Client: A tryptophan sits in the lysozyme surface that my 68-residue minibinder is meant to cover. The target sequence is: MQTSDNGVNLIKRFEGLRLQAYQDAVGVWTIGYGHTGPEVHAGLCVSDEQAEQLLRQDLSRFEQGVASLVKVALNQNQFDALISFSYNLGLGNLQSSTLLRLLNQGDYQGAAGQFPLWDKAGGKTEPGLQKRRQAEQALFGTPSAAAA

The starting binder is: SKEELEKELEEIVEFMKKNGLSPNEYLKDLRFIKRQIENMEDEEAYEEIKEMQKNFLEYLKEIVKKRQ

Folding the sequences together gives this model.
């Protein structure tokens, strides 16, 4: 299953766009929508179109990871929400989460309820994370005509 | 303390290297945990971050086990 345009747009909304390479909070050269790699260095610039292409390429690992970790059926909206969630906090954090455990037990409502719990940095609610988790929860709960 | 959590995170990175796991493949996980440490404000947050690191290490151990 691939991330739909709805999922990509959700990630773009919360990752933000930087067309010139910068160092993130841990000193890692970063560009576009959170893209990293050995080619990213001071002075690198990309277009809007290149930034989106890099994001879609970066999502492949997360698409494979989510498909591997989730043992129950997902509709497109549920898949997209999990991609945004794992892109933000990593596949390892997804794997160890109560969210994934409940989801794999077939408890979709319980899994949806876990998204808002991931809204903190250092024990304090971060408004940006809170908004992202709410958007991901809403997308996860949105009915879809097509099942994956 | 932050220093204790940062040291523990470095130990997790060393575990990755010793077991053939690339830290770059888990950069999103590492960045997320590092942000939690940097913003830690109290003892409750310390305990939550410590549990998060424990869970991440257990996840990595499962990955290593499955490769064998």
């Amino acid at each position: 299953m691939q991330t739909s345009d709805n999922g990509v747009n959700l990630i773009k909304r919360f990752e933000g766009l930087r067309l010139q390479a910068y160092q993130d909070a841990v000193g890692v050269w970063t560009i576009g929508y959170g893209h990293t790699g050995p080619e990213v260095h001071a002075g690198l610039c990309v277009s809007d179109e290149q930034a989106e292409q890099l994001l879609r390429q970066d999502l492949s690992r997360f698409e494979q990871g989510v498909a591997s970790l989730v043992k129950v059926a997902l509709n497109q909206n549920q898949f997209d929400a999990l991609i945004s969630f794992s892109y933000n906090l990593g596949l390892g954090n997804l794997q160890s989460s109560t969210l994934l455990r409940l989801l794999n037990q077939g408890d979709y409502q319980g899994a949806a309820g876990q998204f808002p719990l991931w809204d903190k940095a250092g024990g304090k609610t971060e408004p940006g994370l809170q908004k992202r988790r709410q958007a991901e929860q809403a997308l996860f709960g949105t009915p879809s005509a097509a099942a994956a | 303390s932050k220093e204790e959590l940062e040291k523990e995170l470095e130990e997790i990175v060393e575990f990755m290297k010793k077991n053939g796991l690339s830290p770059n493949e888990y950069l999103k996980d590492l960045r997320f945990i590092k942000r939690q440490i940097e913003n830690m404000e109290d003892e409750e947050a310390y305990e939550e971050i410590k549990e998060m690191q424990k869970n991440f290490l257990e996840y990595l151990k499962e990955i290593v086990k499955k490769r064998q």

How do they meet?

Consultant: All structures and outcomes here are computed, with no experimental confirmation. That tryptophan is target W118, and binder F32 rests against it and target L89. The binder's second helix supplies most of the interface, including hydrogen bonds from D29 to the backbone of target G92 and N93, and from Q36 to that of target K120 and G122. Each candidate is made from the best design so far and compared with it.

Client: P23I, L27K and K28R together would impair recognition of the target. True?

Consultant: Not true; predicted recognition stays about steady. Binder R28 gains a salt bridge to target E15 and hydrogen bonds to target G34 and Y87, but loses the lysine's contact with target F62. Binder K27 keeps target T36 and gives up V28, while position 23 makes no lasting contact either way. The starting design stays.

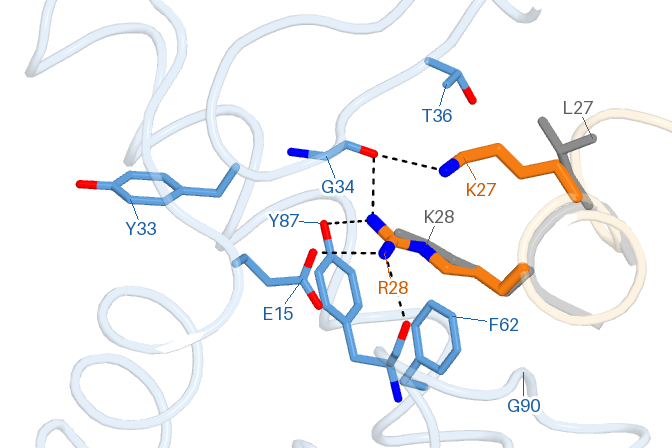
K28R and L27K near target E15, G34, T36 and Y87, with old side chains gray, new ones orange and target residues blue. These views use one predicted model apiece and draw its polar contacts as dashes; a bond that most other predictions lack is treated as absent in the text.

Client: Can I order K28W, F32W and Q36E without losing binding?

Consultant: Yes, binding is expected to hold. Binder W28 spreads across target T36, D58, R61, F62 and Y87, and binder W32 trades target W118 for N88 and L129. Binder E36 lacks the hydrogen bond to target K120, and binder R31 loses its salt bridge to target D24. Gains and losses may cancel, and nothing is kept.

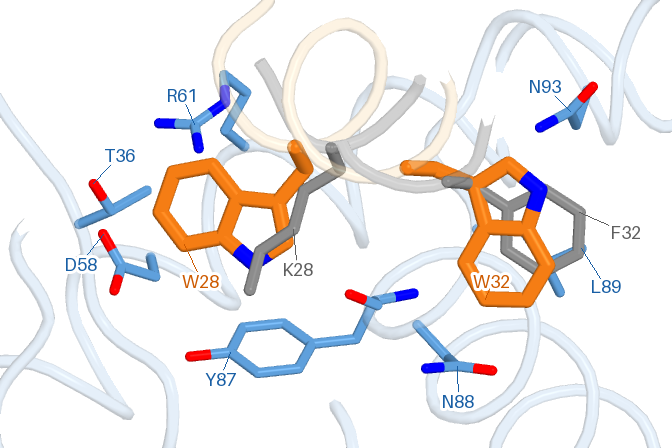
K28W and F32W with target T36, R61, Y87, N88 and L89.

Client: Is the E38Y, F56Y, Y59H candidate expected to keep, gain or lose binding?

Consultant: It is expected to keep it. Binder Y38 reaches target V26, binder Y56 settles against target G92, and binder H59 adds a hydrogen bond to target Q95. These extra contacts bring no clear benefit, so the starting design remains.

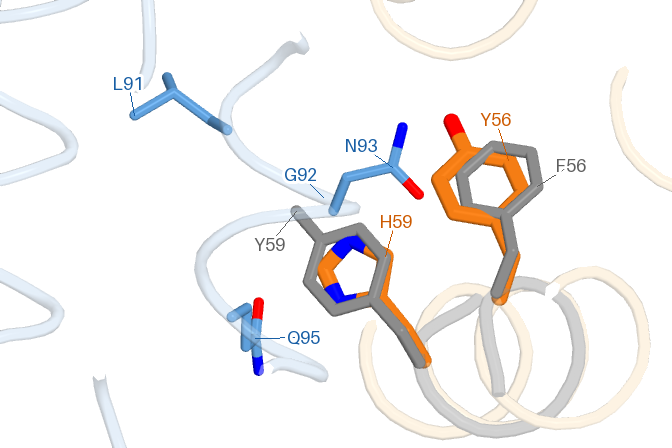
Y59H and F56Y with target L91, G92, N93 and Q95.

Client: Do D29L, F32W and N55T weaken the interaction?

Consultant: Yes, the predicted interaction is far weaker, with no reliable placement of the binder. Leucine cannot accept the hydrogen bonds that binder D29 takes from the target backbone. That is a plausible cause, since F32W is tolerated in another combination and binder N55 only grazes target S96, but nothing isolates it. All are dropped.

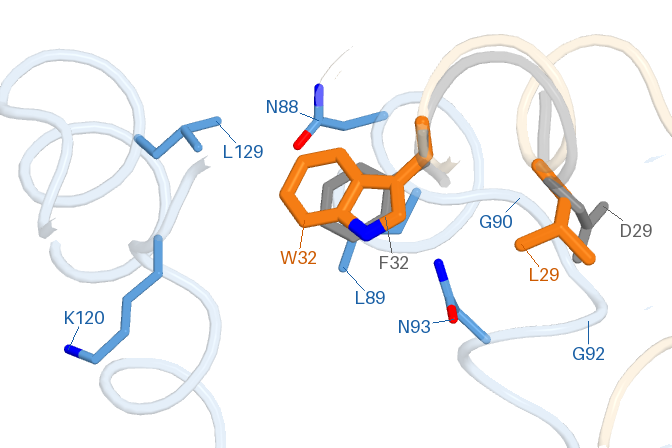
D29L and F32W with target L89, G90, G92 and N93.

Client: Characterise the binding outcome of L27K, K28R and D29E.

Consultant: Greatly improved predicted binding, making this the best design so far. Binder E29 hydrogen-bonds to the backbone of target L91 and G92, where aspartate uses G92 and N93. Binder R28 lies against target F62, Y87 and G90 and bonds to the Y87 backbone, despite the positive target R61 nearby. Binder K27 bonds to target T36.

The earlier candidate with L27K and K28R shows no gain, which points to D29E, alone or with them, although that candidate also has P23I. Target L91 and G92 begin a helix, where free backbone NH groups welcome a carboxylate, and the longer glutamate may reach them better.

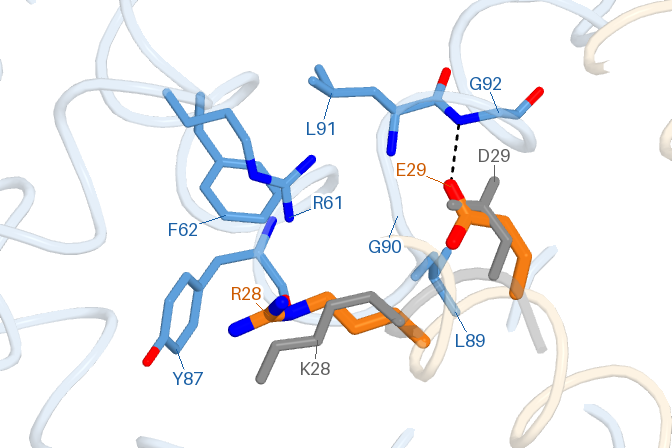
K28R and D29E with target R61, F62, Y87, G90, L91 and G92.

Client: Does R35M make this a better or a worse binder?

Consultant: A better one, by prediction, and it is carried forward. The arginine only brushes target A121, whereas methionine nestles against both A121 and L129. A flexible, uncharged side chain probably suits this small hydrophobic patch.

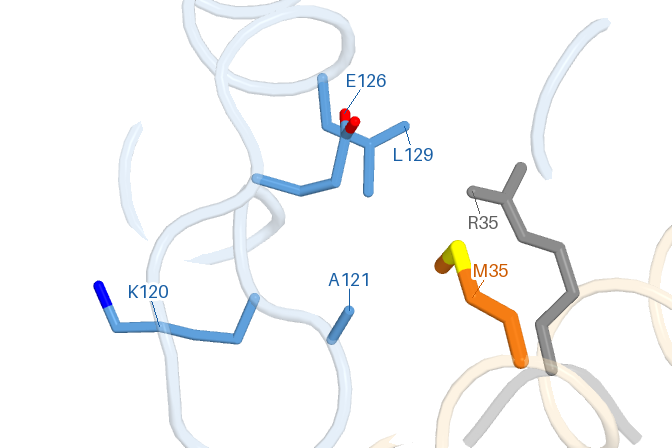
R35M with target K120, A121, E126 and L129.

Client: E25D, K34G and Q36R would impair recognition. True?

Consultant: True, predicted recognition is severely impaired, and they are discarded. There is no dependable bound structure to inspect. Arginine may disrupt the hydrogen bonds from binder Q36 to target K120 and G122, and glycine may destabilise the binder's main helix, but their effects cannot be separated.

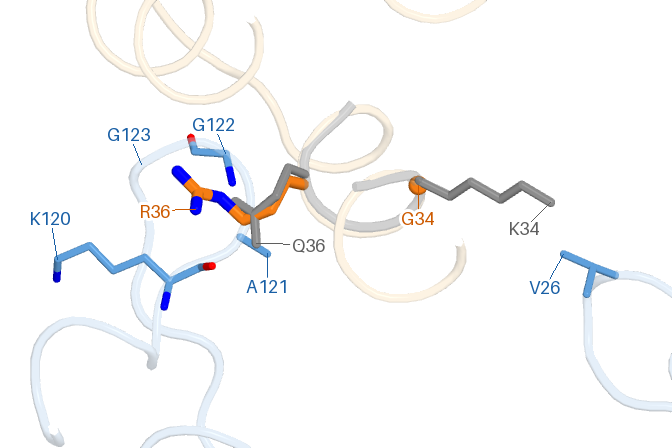
Q36R and K34G with target V26, K120, A121 and G122.

Client: Can I order E29G, K34H and N39E without worrying about binding?

Consultant: No, modelled binding drops sharply, so none is kept. Binder G29 has no side chain to bond to target L91 and G92. Binder position 34 stays at the fringe and position 39 still meets target A121, so the missing carboxylate is the likeliest cause.

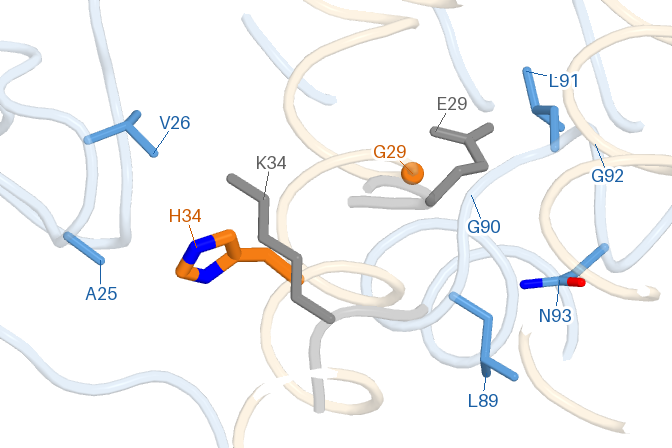
E29G and K34H with target A25, V26, G90, L91 and G92.

Client: Should K27E, E29A and M35L keep, gain or lose binding?

Consultant: They are expected to lose a great deal, and are set aside. Binder A29 also forfeits the bonds to target L91 and G92. Binder E27 puts a negative charge beside target D24, and binder L35 touches target A121 but misses L129. Any of these could contribute, and new salt bridges from binder R28 and R31 to target E15 and D24 do not compensate.

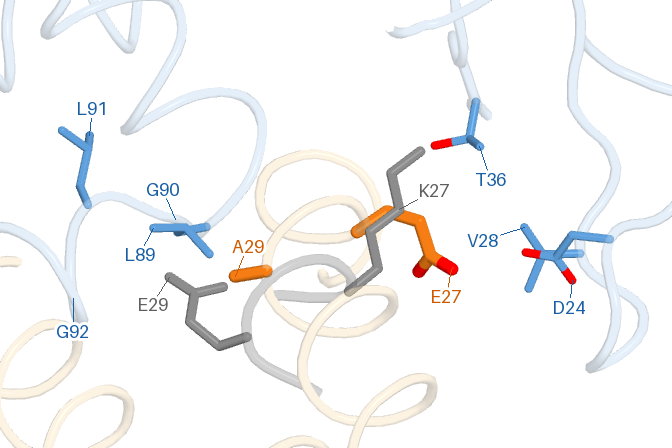
E29A and K27E with target D24, T36, G90, L91 and G92.

Client: Does M40Q weaken the interaction?

Consultant: No, the computed interaction is essentially unaffected. Either side chain in this binder loop only skims target G122. The backbone hydrogen bond between binder E41 and target G122 disappears, which suggests it is dispensable here. M40 stays.

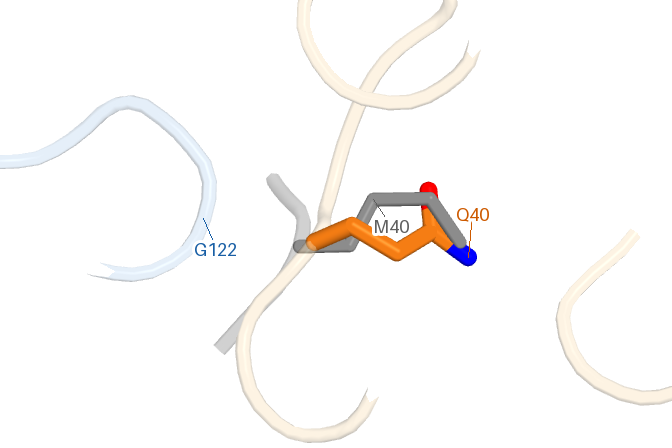
M40Q beside target G122.

Client: Characterise the outcome of M35Q, N39V and A45L.

Consultant: Heavily impaired binding in the prediction, so they are dropped. Binder Q35 loses methionine's hold on target A121 and L129. Binder V39 still meets target A121, while binder L45 presses on target G122 and G123. A polar residue probably serves the hydrophobic patch poorly, as arginine does, though the added bulk at binder position 45 could also matter.

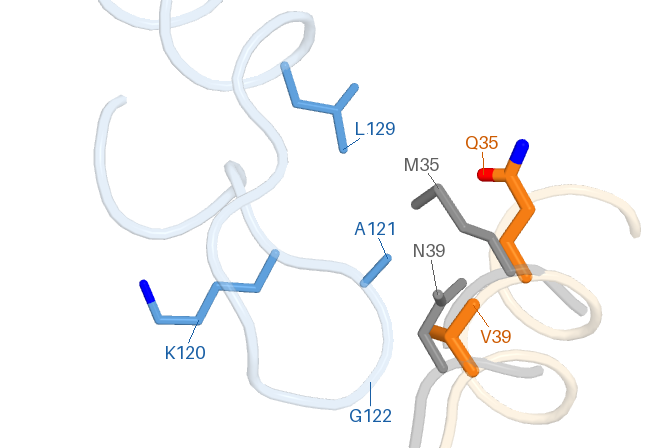
N39V and M35Q with target K120, A121, G122 and L129.

Client: Is the binder better or worse with R28F?

Consultant: It is predicted to be far worse, so R28 stays. Phenylalanine still contacts target F62 and Y87, but cannot hydrogen-bond to Y87 and no longer reaches L89 or G90. Binder M35 also slips off target L129. Lysine, arginine and tryptophan, all tolerated here in earlier designs, can each donate a hydrogen bond, so this position may need a polar group as well as bulk.

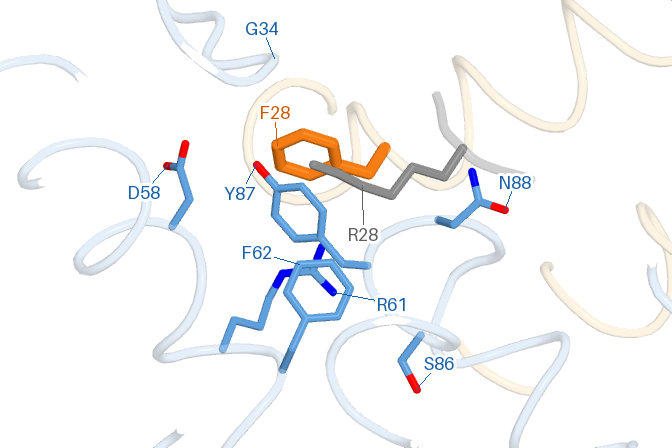
R28F with target G34, D58, R61, F62 and Y87.

Client: E29K would impair recognition. True?

Consultant: True, predicted recognition falls steeply, and the binder has no convincing position on the target. This mutation isolates binder position 29. Lysine's positive tip cannot accept hydrogen bonds from target L91 and G92, and is probably unwelcome at the start of a helix. E29 stays.

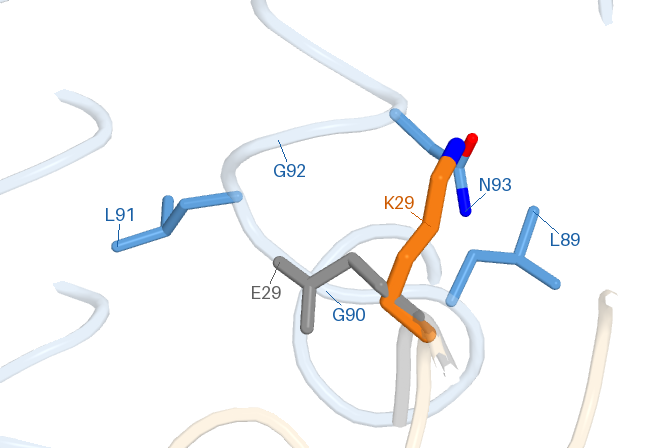
E29K laid onto the earlier design's pose, with target G90, L91, G92 and N93.

Client: Can I order E29K, F32I and E41G and still retain binding?

Consultant: No, expect a large drop, again without a trustworthy bound arrangement. E29K does that alone, so this says little about shrinking binder F32 beside target L89 and W118, or removing the binder E41 side chain beside target K124. None is kept.

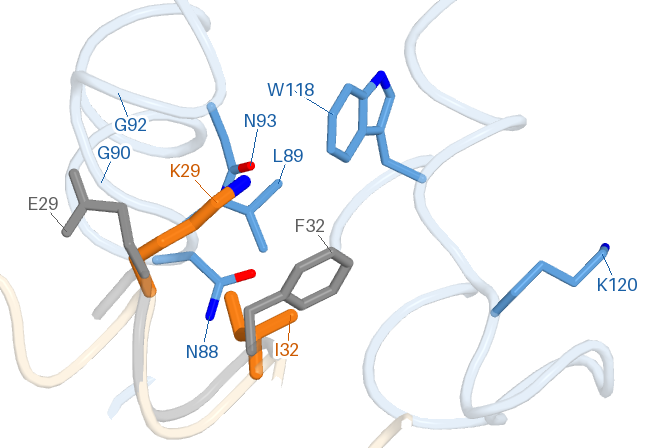
E29K and F32I laid onto the earlier design's pose, with target L89, G90, G92 and W118.

Client: Would R31T, F32V and Q36Y keep, gain or lose binding?

Consultant: They are predicted to lose heavily and are rejected. The complex is too uncertain to show new contacts. The replaced binder residues all have roles: R31 bonds to the backbone of target N88, F32 covers target L89 and W118, and Q36 bonds to target K120 and G122. Threonine and valine also favor helices less, so no single mutation can be blamed.

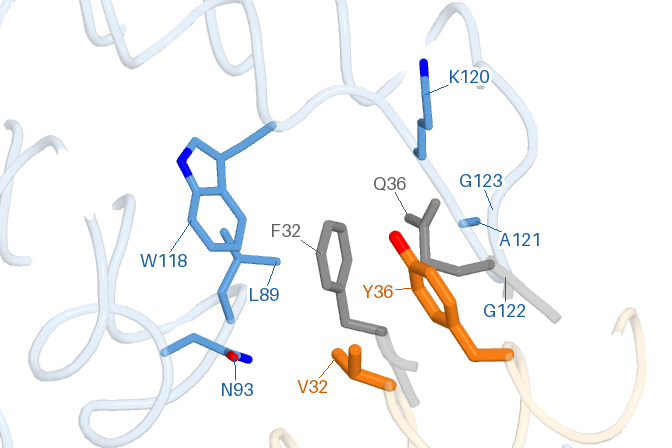
Q36Y and F32V with target L89, W118, K120, A121 and G122.

Client: Do N24S, K27A and E38D weaken the interaction?

Consultant: Yes, the modelled interaction weakens, and they are not kept. Binder A27 still touches target T36 but loses the hydrogen bond that K27 makes to the target G34 backbone in the best design so far. Binder S24 bonds to target T36 through backbone, and binder position 38 stays out of contact. The binder shifts, and its R28 leaves target L89 and G90 for E15 and G34. Losing the lysine may permit that slide.

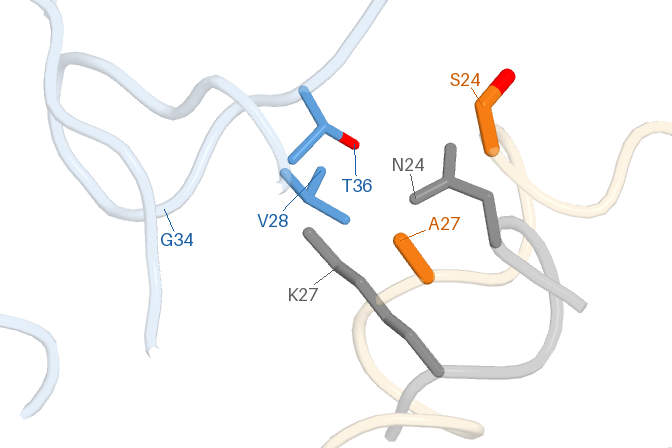
K27A and N24S with target V28, G34 and T36.

Client: Characterise the outcome of E25D alone.

Consultant: Essentially unchanged predicted binding, so E25 stays. Its backbone hydrogen bond with target R61 gives way to a glancing contact, apparently at little cost. The earlier loss with E25D, K34G and Q36R therefore probably involves one or both of the other mutations.

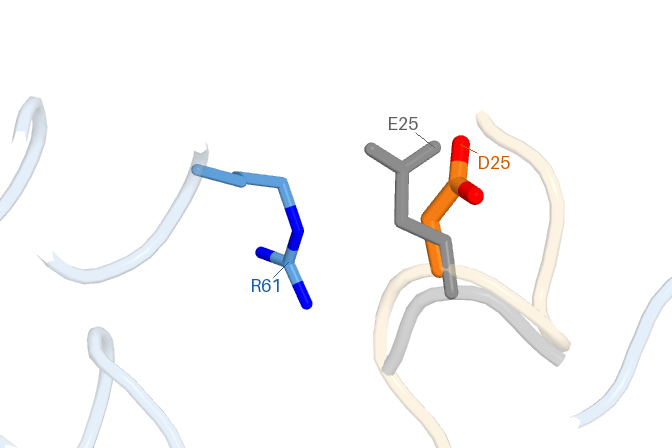
E25D beside target R61.

Client: Does N24S alone give a better or a worse binder?

Consultant: Neither; it is predicted to stay comparable, and N24 is retained. The hydrogen bond to target T36 vanishes without a clear penalty. This strengthens the suspicion that K27A drives the loss when combined with N24S and E38D.

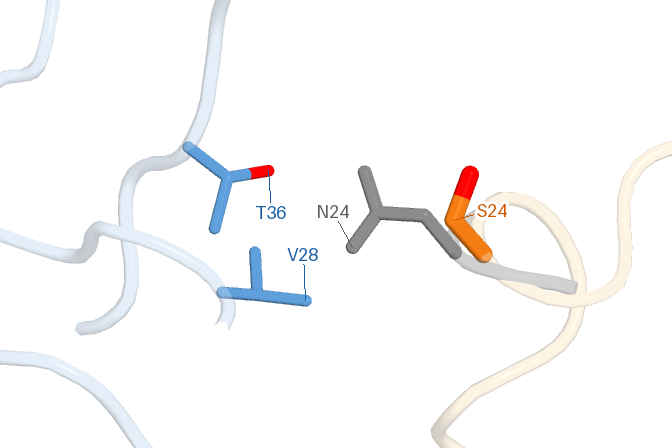
N24S with target V28 and T36.

Client: L9F, E41V and M52L would impair recognition. True?

Consultant: Not true; predicted recognition improves, and all three are kept. Binder V41 preserves the backbone hydrogen bond with target G122 and leans on G123 instead of K124. Binder L52 comes just within reach of target N93, and binder F9 makes no steady contact. These small changes do not clearly explain the gain, and no single mutation can take the credit.

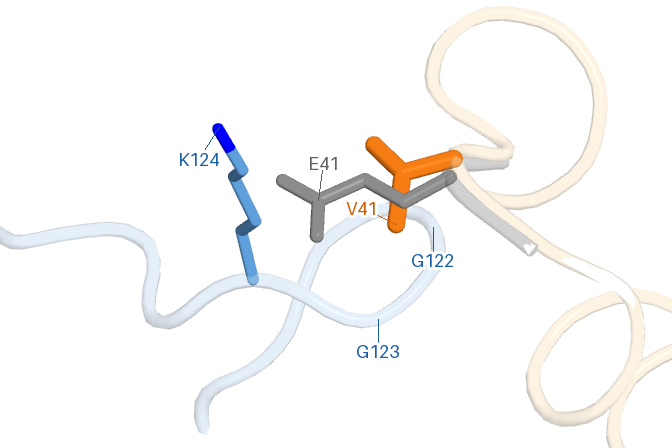
E41V with target G122, G123 and K124.

Client: Which design is best overall?

Consultant: That one, carrying L9F, L27K, K28R, D29E, R35M, E41V and M52L. Its predicted binding is far better than the start's, and its interface is modelled with confidence. Its sequence is: SKEELEKEFEEIVEFMKKNGLSPNEYKRELRFIKMQIENMVDEEAYEEIKELQKNFLEYLKEIVKKRQ

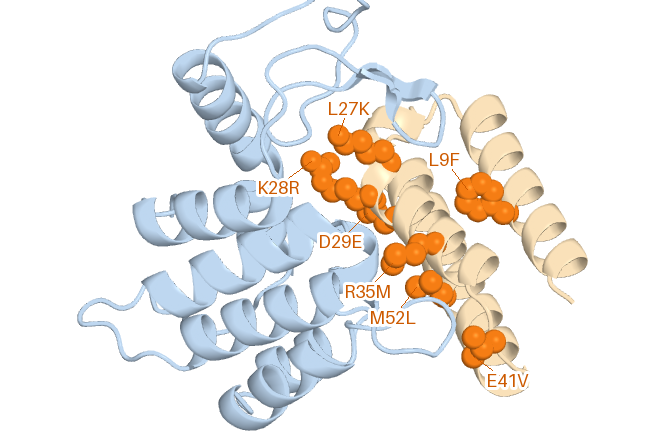
The whole final complex, with the target pale blue, the binder pale orange and side chains that differ from the start as orange spheres.

Client: What does this target want from a binder?

Consultant: The predictions favor a helix that satisfies the target's exposed backbone and covers the hydrophobic patches beside it. The clearest preferences are for glutamate at binder position 29, facing target L91 and G92; a long hydrogen-bond donor such as arginine at binder position 28, against target F62 and Y87; and methionine at binder position 35, spanning target A121 and L129.

With less certainty, because the evidence comes from combined mutations, they favor lysine at binder position 27 near target G34 and T36, an aromatic ring at binder position 32 near target L89 and W118, and a glutamine-sized polar side chain at binder position 36 for the target backbone around G122. Binder positions 24, 25 and 40 tolerate the substitutions tried.

The predictions disfavor lysine at binder position 29 and phenylalanine at 28. They also disfavor combinations that remove the binder's carboxylate at 29, make 35 polar, shrink 32, enlarge 36 or put glycine in the main helix. Extra salt bridges alone are no sign of better predicted binding.